Researcher: The surface this nanobody covers is a mostly helical face of bacterial 7,8-dihydroneopterin aldolase, where acidic side chains surround small hydrophobic ones.

The target is: MTKARRLGARPAEAQDEILIQGIRIPCALGVTATERKMRRPVLVDLELGLDLERAGITDRLSDTVDYGAVYQVVEEVANQRDYRLVESLCEEIIEAIFDAFPVDEIQITARKFAPLAGSVEHTGVRLRRYRSV

The starting nanobody is: QVQLQESGGGLVQAGGSLRLSCAASGTTVSDYNMGWYRQAPGKQREWVAGITSKDEIKYADFVKGRFTISRDNAKNTVFLQMNSLKPEDTAVYYCNRFLKVFNIEFRPWGKGTQVTVSS

This is the structural model for those sequences.
């Protein structure tokens, strides 16, 4: 399995991205067993970095990444096991996408809706990873 | 780093048996769907058998009844017991994680273990 590297000193540059926003996944997530049994939805946003020039020229699905397939990977990873930390869920999603698709960079934002006395709409994490050479 | 090491292959006469092993490090096999694949010369790699993280077992139609997949979580190892072997089973066998979405290939693959069945 390809191991994604931590964000390094990557030059600021425009890279084409595929956006998959608002993925809603019930999953067994939480530090306690009671939390995990509730299977509350997690909202996942993905930004997948890759060169999209060829796909724009050829108009062929084989020259880009099928985001329906990406969604299926995300859903299956989220449901293959229990997770204690949303960070671990995100790392597994990133690893699976790098292993399954020819993307160069992944940003994932994962959010849990957690009313805290009505004060907090959601909490979550944002990770960015680059494909290891 | 996930590392998968296949072993247990060899030369066997038709009708014989072999037990393949897949030792894993850098991952916990019980957390993932684990499967066996094979690739004969000049052919595409094909899925043979799988055991999910929830202990659900499936086999490809061509091997059902002759092979048994199992997992030993204490040894972090997946096995493929292969009985009633046929020359058509000659291939390099690989283990890997899988998703139920079949068109997804995880990398890297191990070196595999050669199974050769003589008539």
């Amino acid at each position: 399995m390809t191991k994604a590297r931590r964000l390094g000193a990557r030059p600021a540059e425009a890279q084409d991205e595929i956006l998959i926003q608002g993925i809603r996944i019930p999953c067994a997530l939480g530090v306690t067993a009671t939390e995990r049994k509730m299977r509350r939805p997690v909202l996942v946003d993905l930004e997948l970095g890759l060169d999209l020039e060829r796909a724009g020229i050829t108009d062929r699905l084989s020259d880009t990444v099928d985001y329906g397939a990406v969604y299926q990977v995300v859903e299956e990873v989220a449901n293959q096991r229990d997770y204690r930390l949303v960070e671990s869920l995100c790392e597994e999603i990133i690893e699976a996408i790098f292993d399954a698709f020819p993307v160069d960079e992944i940003q994932i934002t994962a959010r849990k809706f957690a009313p805290l006395a009505g004060s907090v709409e959601h909490t979550g994490v944002r990770l960015r990873r680059y494909r290891s050479v | 780093q996930v590392q998968l090491q296949e072993s247990g292959g060899g030369l066997v006469q038709a009708g014989g048996s072999l037990r393949l092993s897949c030792a894993a490090s850098g991952t916990t096999v019980s957390d993932y769907n684990m499967g066996w694949y094979r690739q004969a010369p000049g052919k595409q790699r094909e899925w043979v058998a799988g055991i999910t993280s929830k202990d659900e077992i499936k086999y490809a139609d061509f091997v059902k009844g002759r092979f048994t997949i199992s997992r030993d979580n204490a040894k972090n190892t997946v096995f493929l017991q292969m009985n009633s072997l046929k020359p058509e089973d000659t291939a390099v066998y690989y283990c890997n994680r899988f998703l139920k979405v079949f068109n997804i290939e995880f990398r890297p693959w191990g070196k595999g273990t050669q199974v050769t069945v003589s008539s």

Numbering runs sequentially along each chain, not by an antibody scheme. How does the binder sit?

Modeller: Every structure and binding outcome here is computed, not measured. In CDR1, the binder's Asp31 rests on target Arg81, and Tyr32 and Asn33 hydrogen-bond to Glu92 and Glu76. CDR2 bonds to the target backbone at Asn79 and Gln80. CDR3 lies across the helices, with Leu99 on target Val73 and Glu76, Ile104 on Ala100, and Phe106 on Ala96 and Asp99. Each step is compared with the incumbent, the best design so far.

Researcher: Is S53Y, in CDR2, predicted to improve on the starting design?

Modeller: No, it is a step backward. The binder's Ser53 hydrogen-bonds to the backbone of target Gln80, and with tyrosine no reliable pose emerges. A position so close to the target's main chain may lack room for a ring.

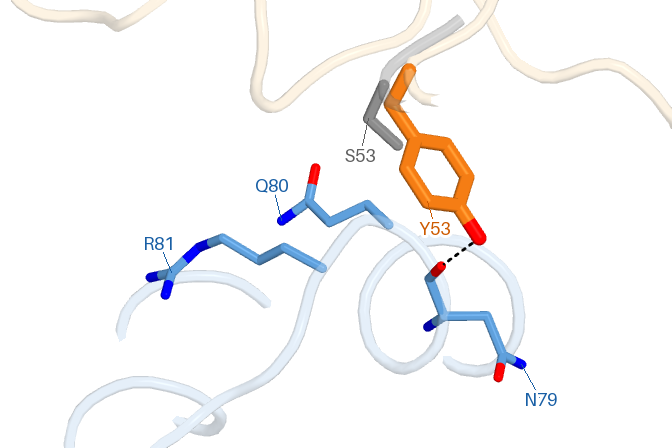
Close-up of S53Y near target Asn79, Gln80 and Arg81, with the old side chain gray, the new one orange and target residues blue. Only one of the repeated predictions is pictured each time, with dashes for its possible hydrogen bonds; only those that persist from model to model count as bonds in the text.

Researcher: What is the expected binding outcome of Y32F, in CDR1?

Modeller: Probably unchanged binding. The binder's Tyr32 lies against target Gln80 and Glu92 and hydrogen-bonds to the latter, while phenylalanine keeps only the packing on Glu92. Binder Lys54 loses its bond to Asn79, and Val101 takes over from Leu99 on target Val73. The hydroxyl seems dispensable, but with no gain, tyrosine stays.

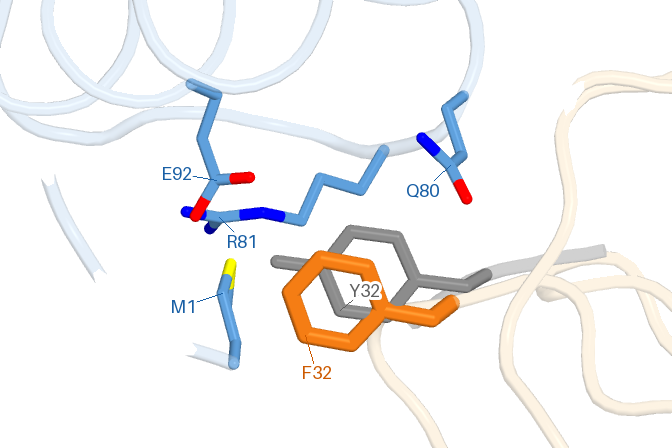
Close-up of Y32F near target Gln80, Arg81 and Glu92.

Researcher: Does S53W improve predicted binding?

Modeller: No, it makes it worse. Tryptophan replaces the serine bonded to target Gln80, and the binder cannot be placed with confidence. Both aromatics fare poorly here, which suggests a tight site.

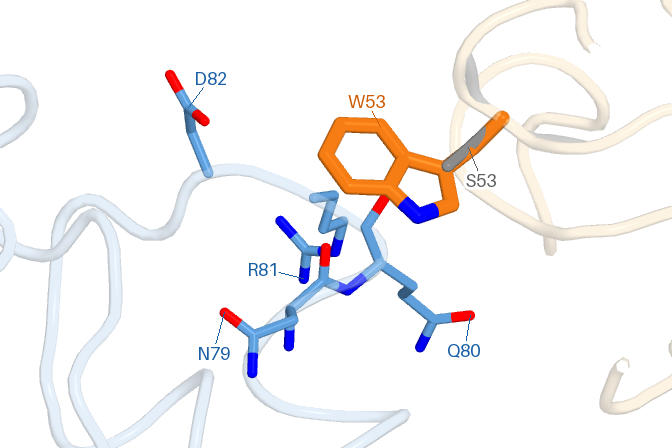
Close-up of S53W, laid onto the earlier pose, near target Asn79, Gln80, Arg81 and Asp82.

Researcher: Is Y32V/L99I/R107N expected to enhance or reduce affinity?

Modeller: It is expected to reduce it. The binder gives up the ring beside target Glu92, changes the branching of the leucine on Val73 and Glu76, and loses an arginine that grazes Asp99. No dependable pose results, and the blame cannot be divided among the mutations.

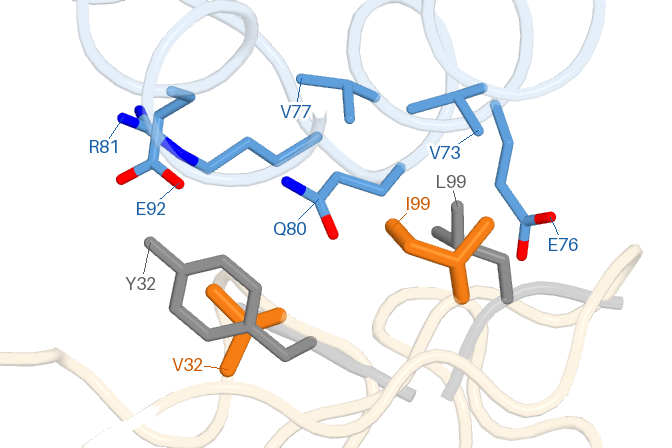
Close-up of L99I and Y32V near target Val73, Glu76, Val77, Gln80 and Glu92.

Researcher: Would F102Y, in CDR3, outcompete the incumbent in the predictions?

Modeller: Yes, plausibly it would. The binder's Phe102 has no lasting contact, whereas tyrosine settles on target Ala69 and Val73. Binder Asn33, Val101 and Ile104 also gain packing. The hydroxyl has no evident bonding partner, but may favor a ring position that covers this hydrophobic patch with a polar edge toward water. F102Y is carried forward.

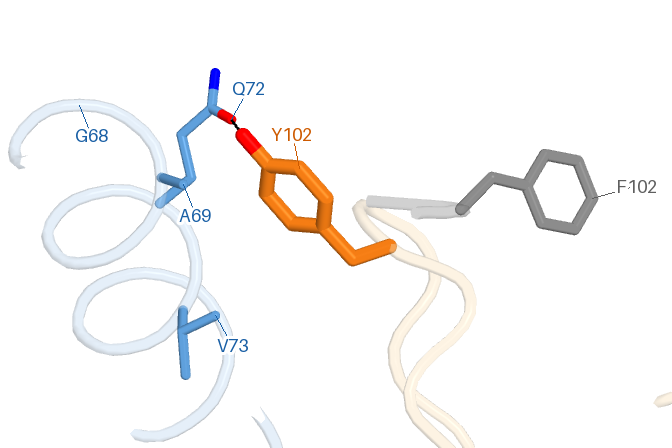
Close-up of F102Y near target Gly68, Ala69, Gln72 and Val73.

Researcher: Is Y32A/Y102T predicted to be an improvement on the incumbent?

Modeller: No, it is a large step backward, with no trustworthy pose. The binder loses one ring from target Gln80 and Glu92 and another from Ala69 and Val73. The replacements are probably too short to reach, though either could account for the result.

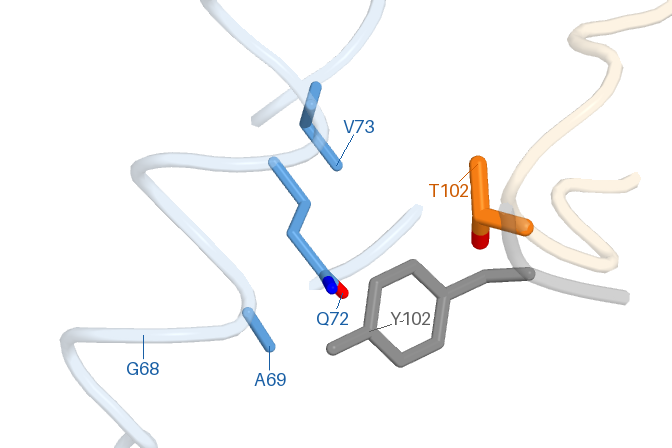
Close-up of Y102T near target Gly68, Ala69, Gln72 and Val73.

Researcher: What binding outcome is expected for Y32L?

Modeller: Probably diminished binding. Leucine only brushes target Gln80 and gives up tyrosine's hold on Glu92. The pose shifts, and despite some new CDR3 contacts, binder Arg97 loses its salt bridges to Glu92 and Glu95. Since phenylalanine is tolerated, reaching Glu92 may matter more than being hydrophobic.

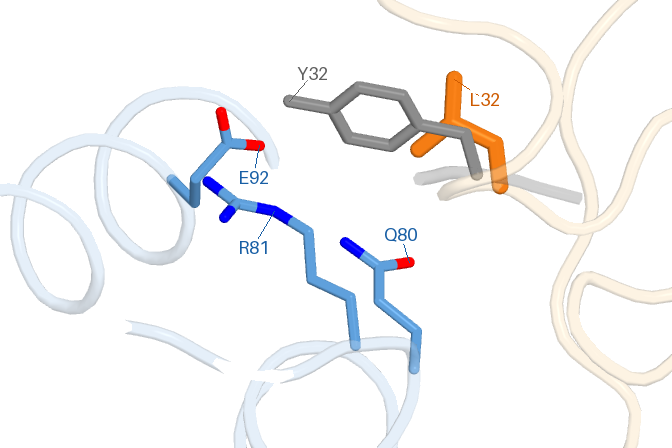
Close-up of Y32L near target Gln80, Arg81 and Glu92.

Researcher: Does Y32R/I104L/F106Y improve modelled binding?

Modeller: Yes, greatly. The binder's Arg32 forms salt bridges with target Glu92 and Glu95, a long cation suiting an acidic patch. Leu104 covers Asp99 and Ala100, as isoleucine does. Where Phe106 touches just Ala96, Tyr106 spreads over Asp99, Ala100, Phe101 and Pro102, running from the helix end into a loop.

The backbones of binder Glu105 and Tyr106 now hydrogen-bond to that of target Asp99, and binder Asp31 gains a salt bridge to Arg81. This step cannot apportion the credit, and all three mutations enter the incumbent.

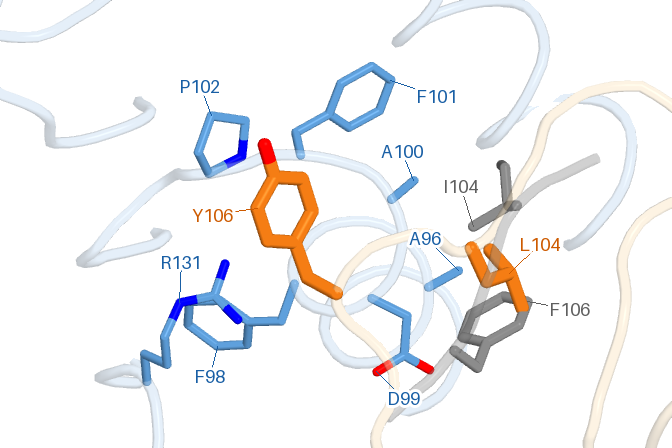
Close-up of F106Y and I104L, with the old binder laid onto the new pose, near target Ala96, Asp99, Ala100, Phe101 and Pro102.

Researcher: Should we expect Y106L to raise or lower affinity?

Modeller: To lower it sharply. Leucine keeps the backbone bond to target Asp99 and still touches Phe101 and Pro102, but no longer packs against Asp99 or Ala100. Farther off, the binder's Asp31 and Asn33 lose their bonds to Arg81 and Glu76. The broad ring may help seat the whole binder.

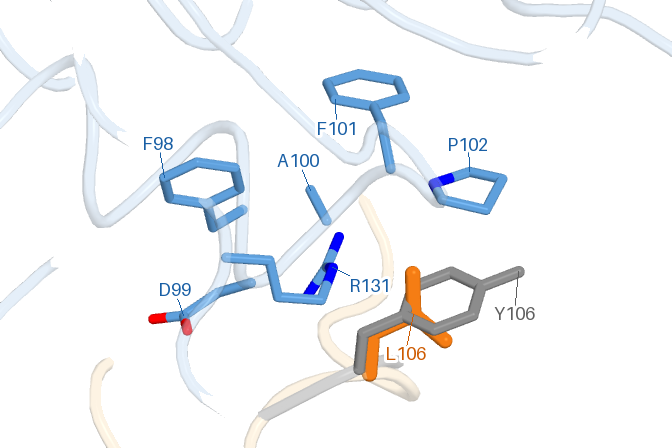
Close-up of Y106L near target Asp99, Ala100, Phe101, Pro102 and Arg131.

Researcher: Would L104I be predicted to outcompete the incumbent?

Modeller: No, it would plausibly lose by a wide margin. Isoleucine keeps leucine's contacts with target Asp99 and Ala100 and adds Val73, but the pose moves. Binder Arg32 loses Glu95 and comes near the like-charged target Arg81, whose salt bridge to Asp31 breaks. Branching nearer the backbone may seat CDR3 differently. Although earlier designs carry isoleucine, leucine matters in this background.

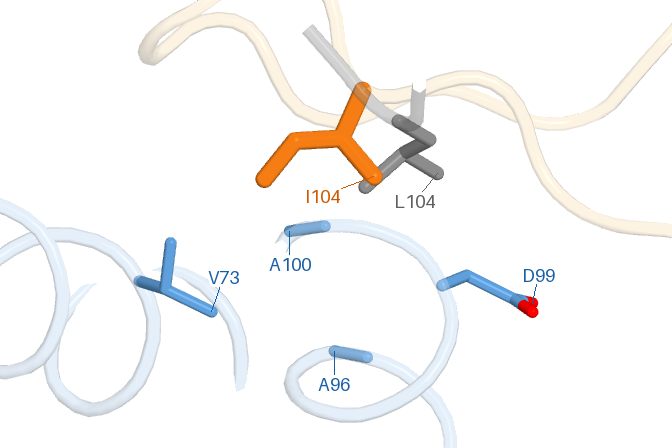
Close-up of L104I near target Val73, Ala96, Asp99 and Ala100.

Researcher: Do the predictions make D31E/L104I/Y106T an improvement?

Modeller: No, a large step backward, and the binder's placement is uncertain. Glutamate lengthens the acid paired with target Arg81, and threonine removes the ring spanning Asp99 to Pro102. L104I is already costly alone, so this says little about glutamate.

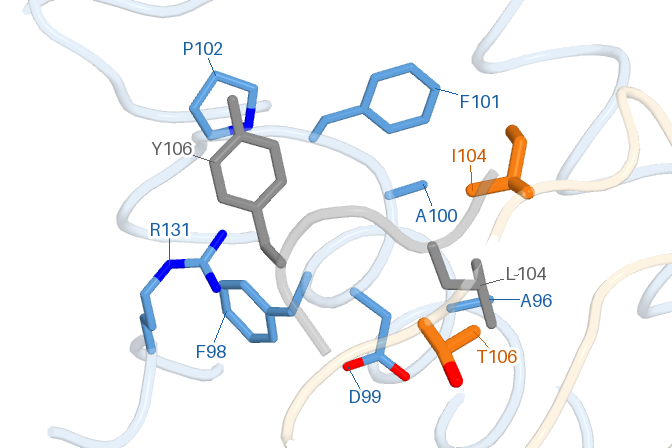
Close-up of Y106T and L104I, laid onto the earlier pose, near target Asp99, Ala100, Phe101 and Pro102.

Researcher: What is the expected outcome of D31L/L99K/L104N?

Modeller: Probably much weaker binding, in a different pose. Binder residue 31 leaves target Arg81 for Glu76. Lys99 abandons Val73, Glu76 and Val77 and just skims Glu95, while Asn104 keeps no stable contact in place of Asp99 and Ala100. Making two packing leucines polar is a likely cause, though the mutations are not separated here.

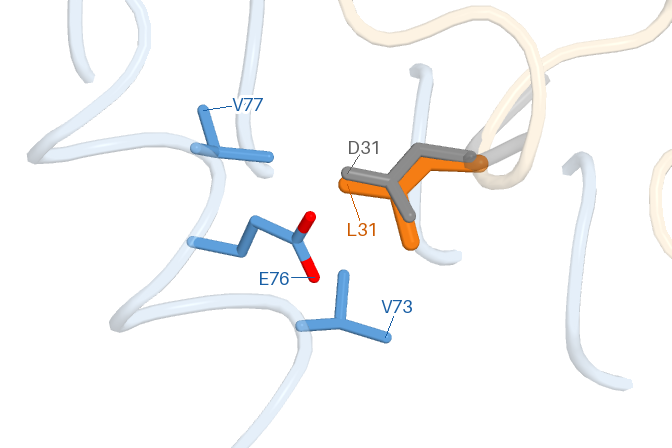
Close-up of D31L, with the old binder laid onto the new pose, near target Val73, Glu76 and Val77.

Researcher: Does R32L/Y102S/L104K improve predicted binding?

Modeller: No, it makes it far worse, and no convincing pose appears. The binder loses the charge facing target Glu92 and Glu95, the leucine on Asp99 and Ala100, and the ring that in the incumbent covers Ala69, Val73, Ala100 and Phe101. Any of these could be responsible.

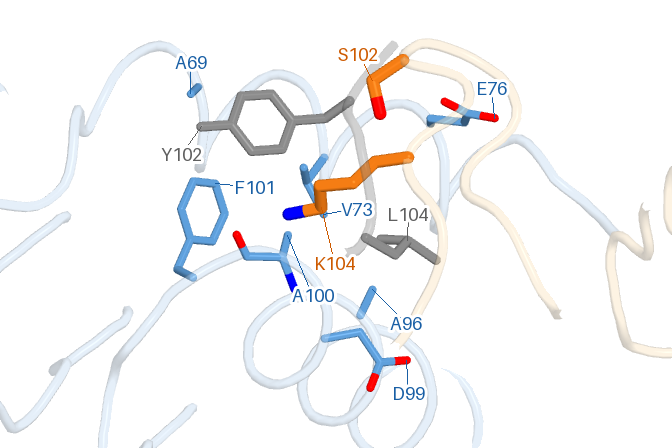
Close-up of L104K and Y102S, laid onto the earlier pose, near target Ala69, Val73, Asp99, Ala100 and Phe101.

Researcher: Is L99K alone expected to be affinity-enhancing or affinity-reducing?

Modeller: It is expected to be strongly reducing, with no secure placement of the binder. Its Leu99 sits on target Val73, Glu76 and Val77. Lysine might seem a partner for the glutamate, but burying a charge against the valines probably costs more than that pairing could return.

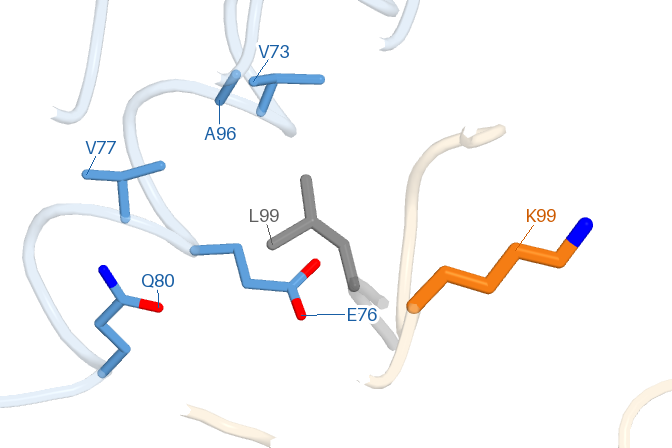
Close-up of L99K near target Val73, Glu76, Val77, Gln80 and Ala96.

Researcher: In the model, would Y102P outcompete the incumbent?

Modeller: No, it would plausibly lose badly. Proline holds none of tyrosine's contacts with target Ala69, Val73, Ala100 and Phe101. The binder's Asp31, Asn33 and Leu99 also let go of Arg81, Glu76 and Val73, respectively. Both the missing aromatic ring and proline's constraint on the loop could contribute.

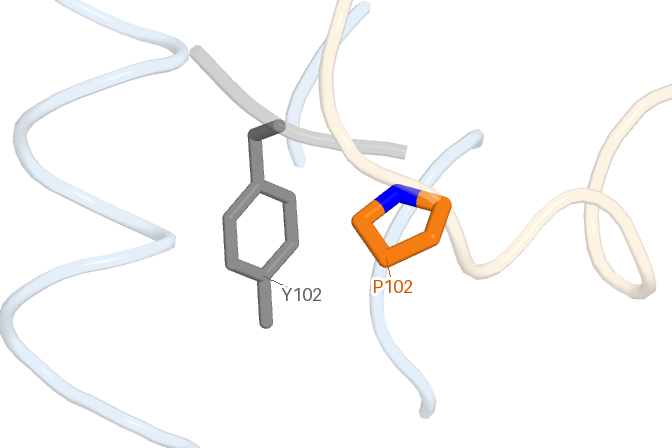
Close-up of Y102P, with the old binder laid onto the new pose.

Researcher: Is D31W/K100L predicted to be an improvement on the incumbent?

Modeller: Yes, an improvement. The binder's Trp31 packs against target Arg81 without aspartate's salt bridge, perhaps benefiting from the attraction between an indole and a cation. Leu100 keeps lysine's packing and backbone hydrogen bond to Glu76, so that contact needs no positive charge. Binder Leu99 loses touch with Val77. The contacts do not clearly explain the gain or assign it to either mutation, and both are kept.

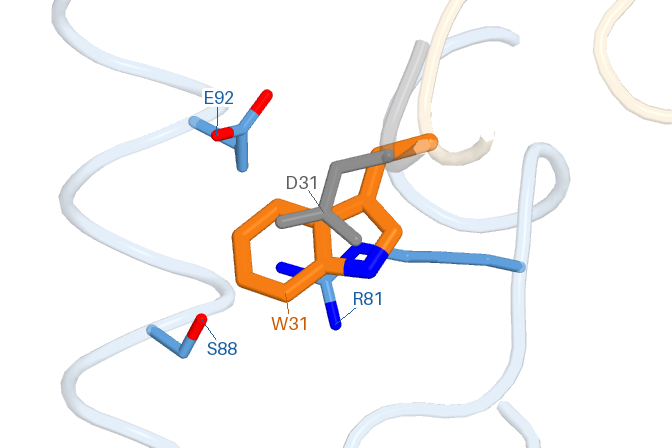
Close-up of D31W near target Arg81, Ser88 and Glu92.

Researcher: Which design comes out best overall?

Modeller: The one carrying D31W/Y32R/K100L/F102Y/I104L/F106Y. It is predicted to bind far better than the start, with a confidently modelled interface.

Its sequence is: QVQLQESGGGLVQAGGSLRLSCAASGTTVSWRNMGWYRQAPGKQREWVAGITSKDEIKYADFVKGRFTISRDNAKNTVFLQMNSLKPEDTAVYYCNRFLLVYNLEYRPWGKGTQVTVSS

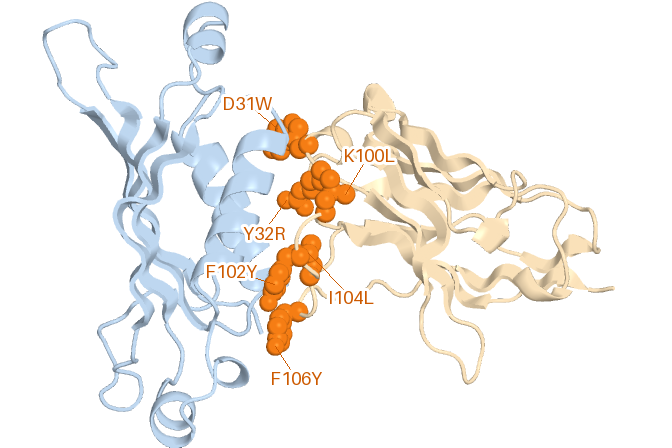
The whole final complex, with the target pale blue, the binder pale orange and side chains that differ from the start as orange spheres.

Researcher: What does this target want from a binder?

Modeller: The predictions favor a CDR3 that covers the hydrophobic patches with well-fitted side chains: Leu99 on target Val73 and Glu76, Tyr102 over Ala69 and Val73, Leu104 on Asp99 and Ala100, and Tyr106 from Asp99 to Pro102. Backbone hydrogen bonds to target Glu76 and Asp99 accompany that packing.

Around it, the favored design sets binder Arg32, Arg97 and Arg107 against the acidic Glu92, Glu95 and Asp99, and keeps Asn33 bonded to Glu76 and a small Ser53 beside Gln80. Trp31 on target Arg81 and Leu100 on Glu76 are supported only as a pair.

The predictions disfavor bulky rings at binder position 53, leucine at 32 or 106, lysine at 99, proline at 102, and even isoleucine at 104 once Arg32 and Tyr106 are present.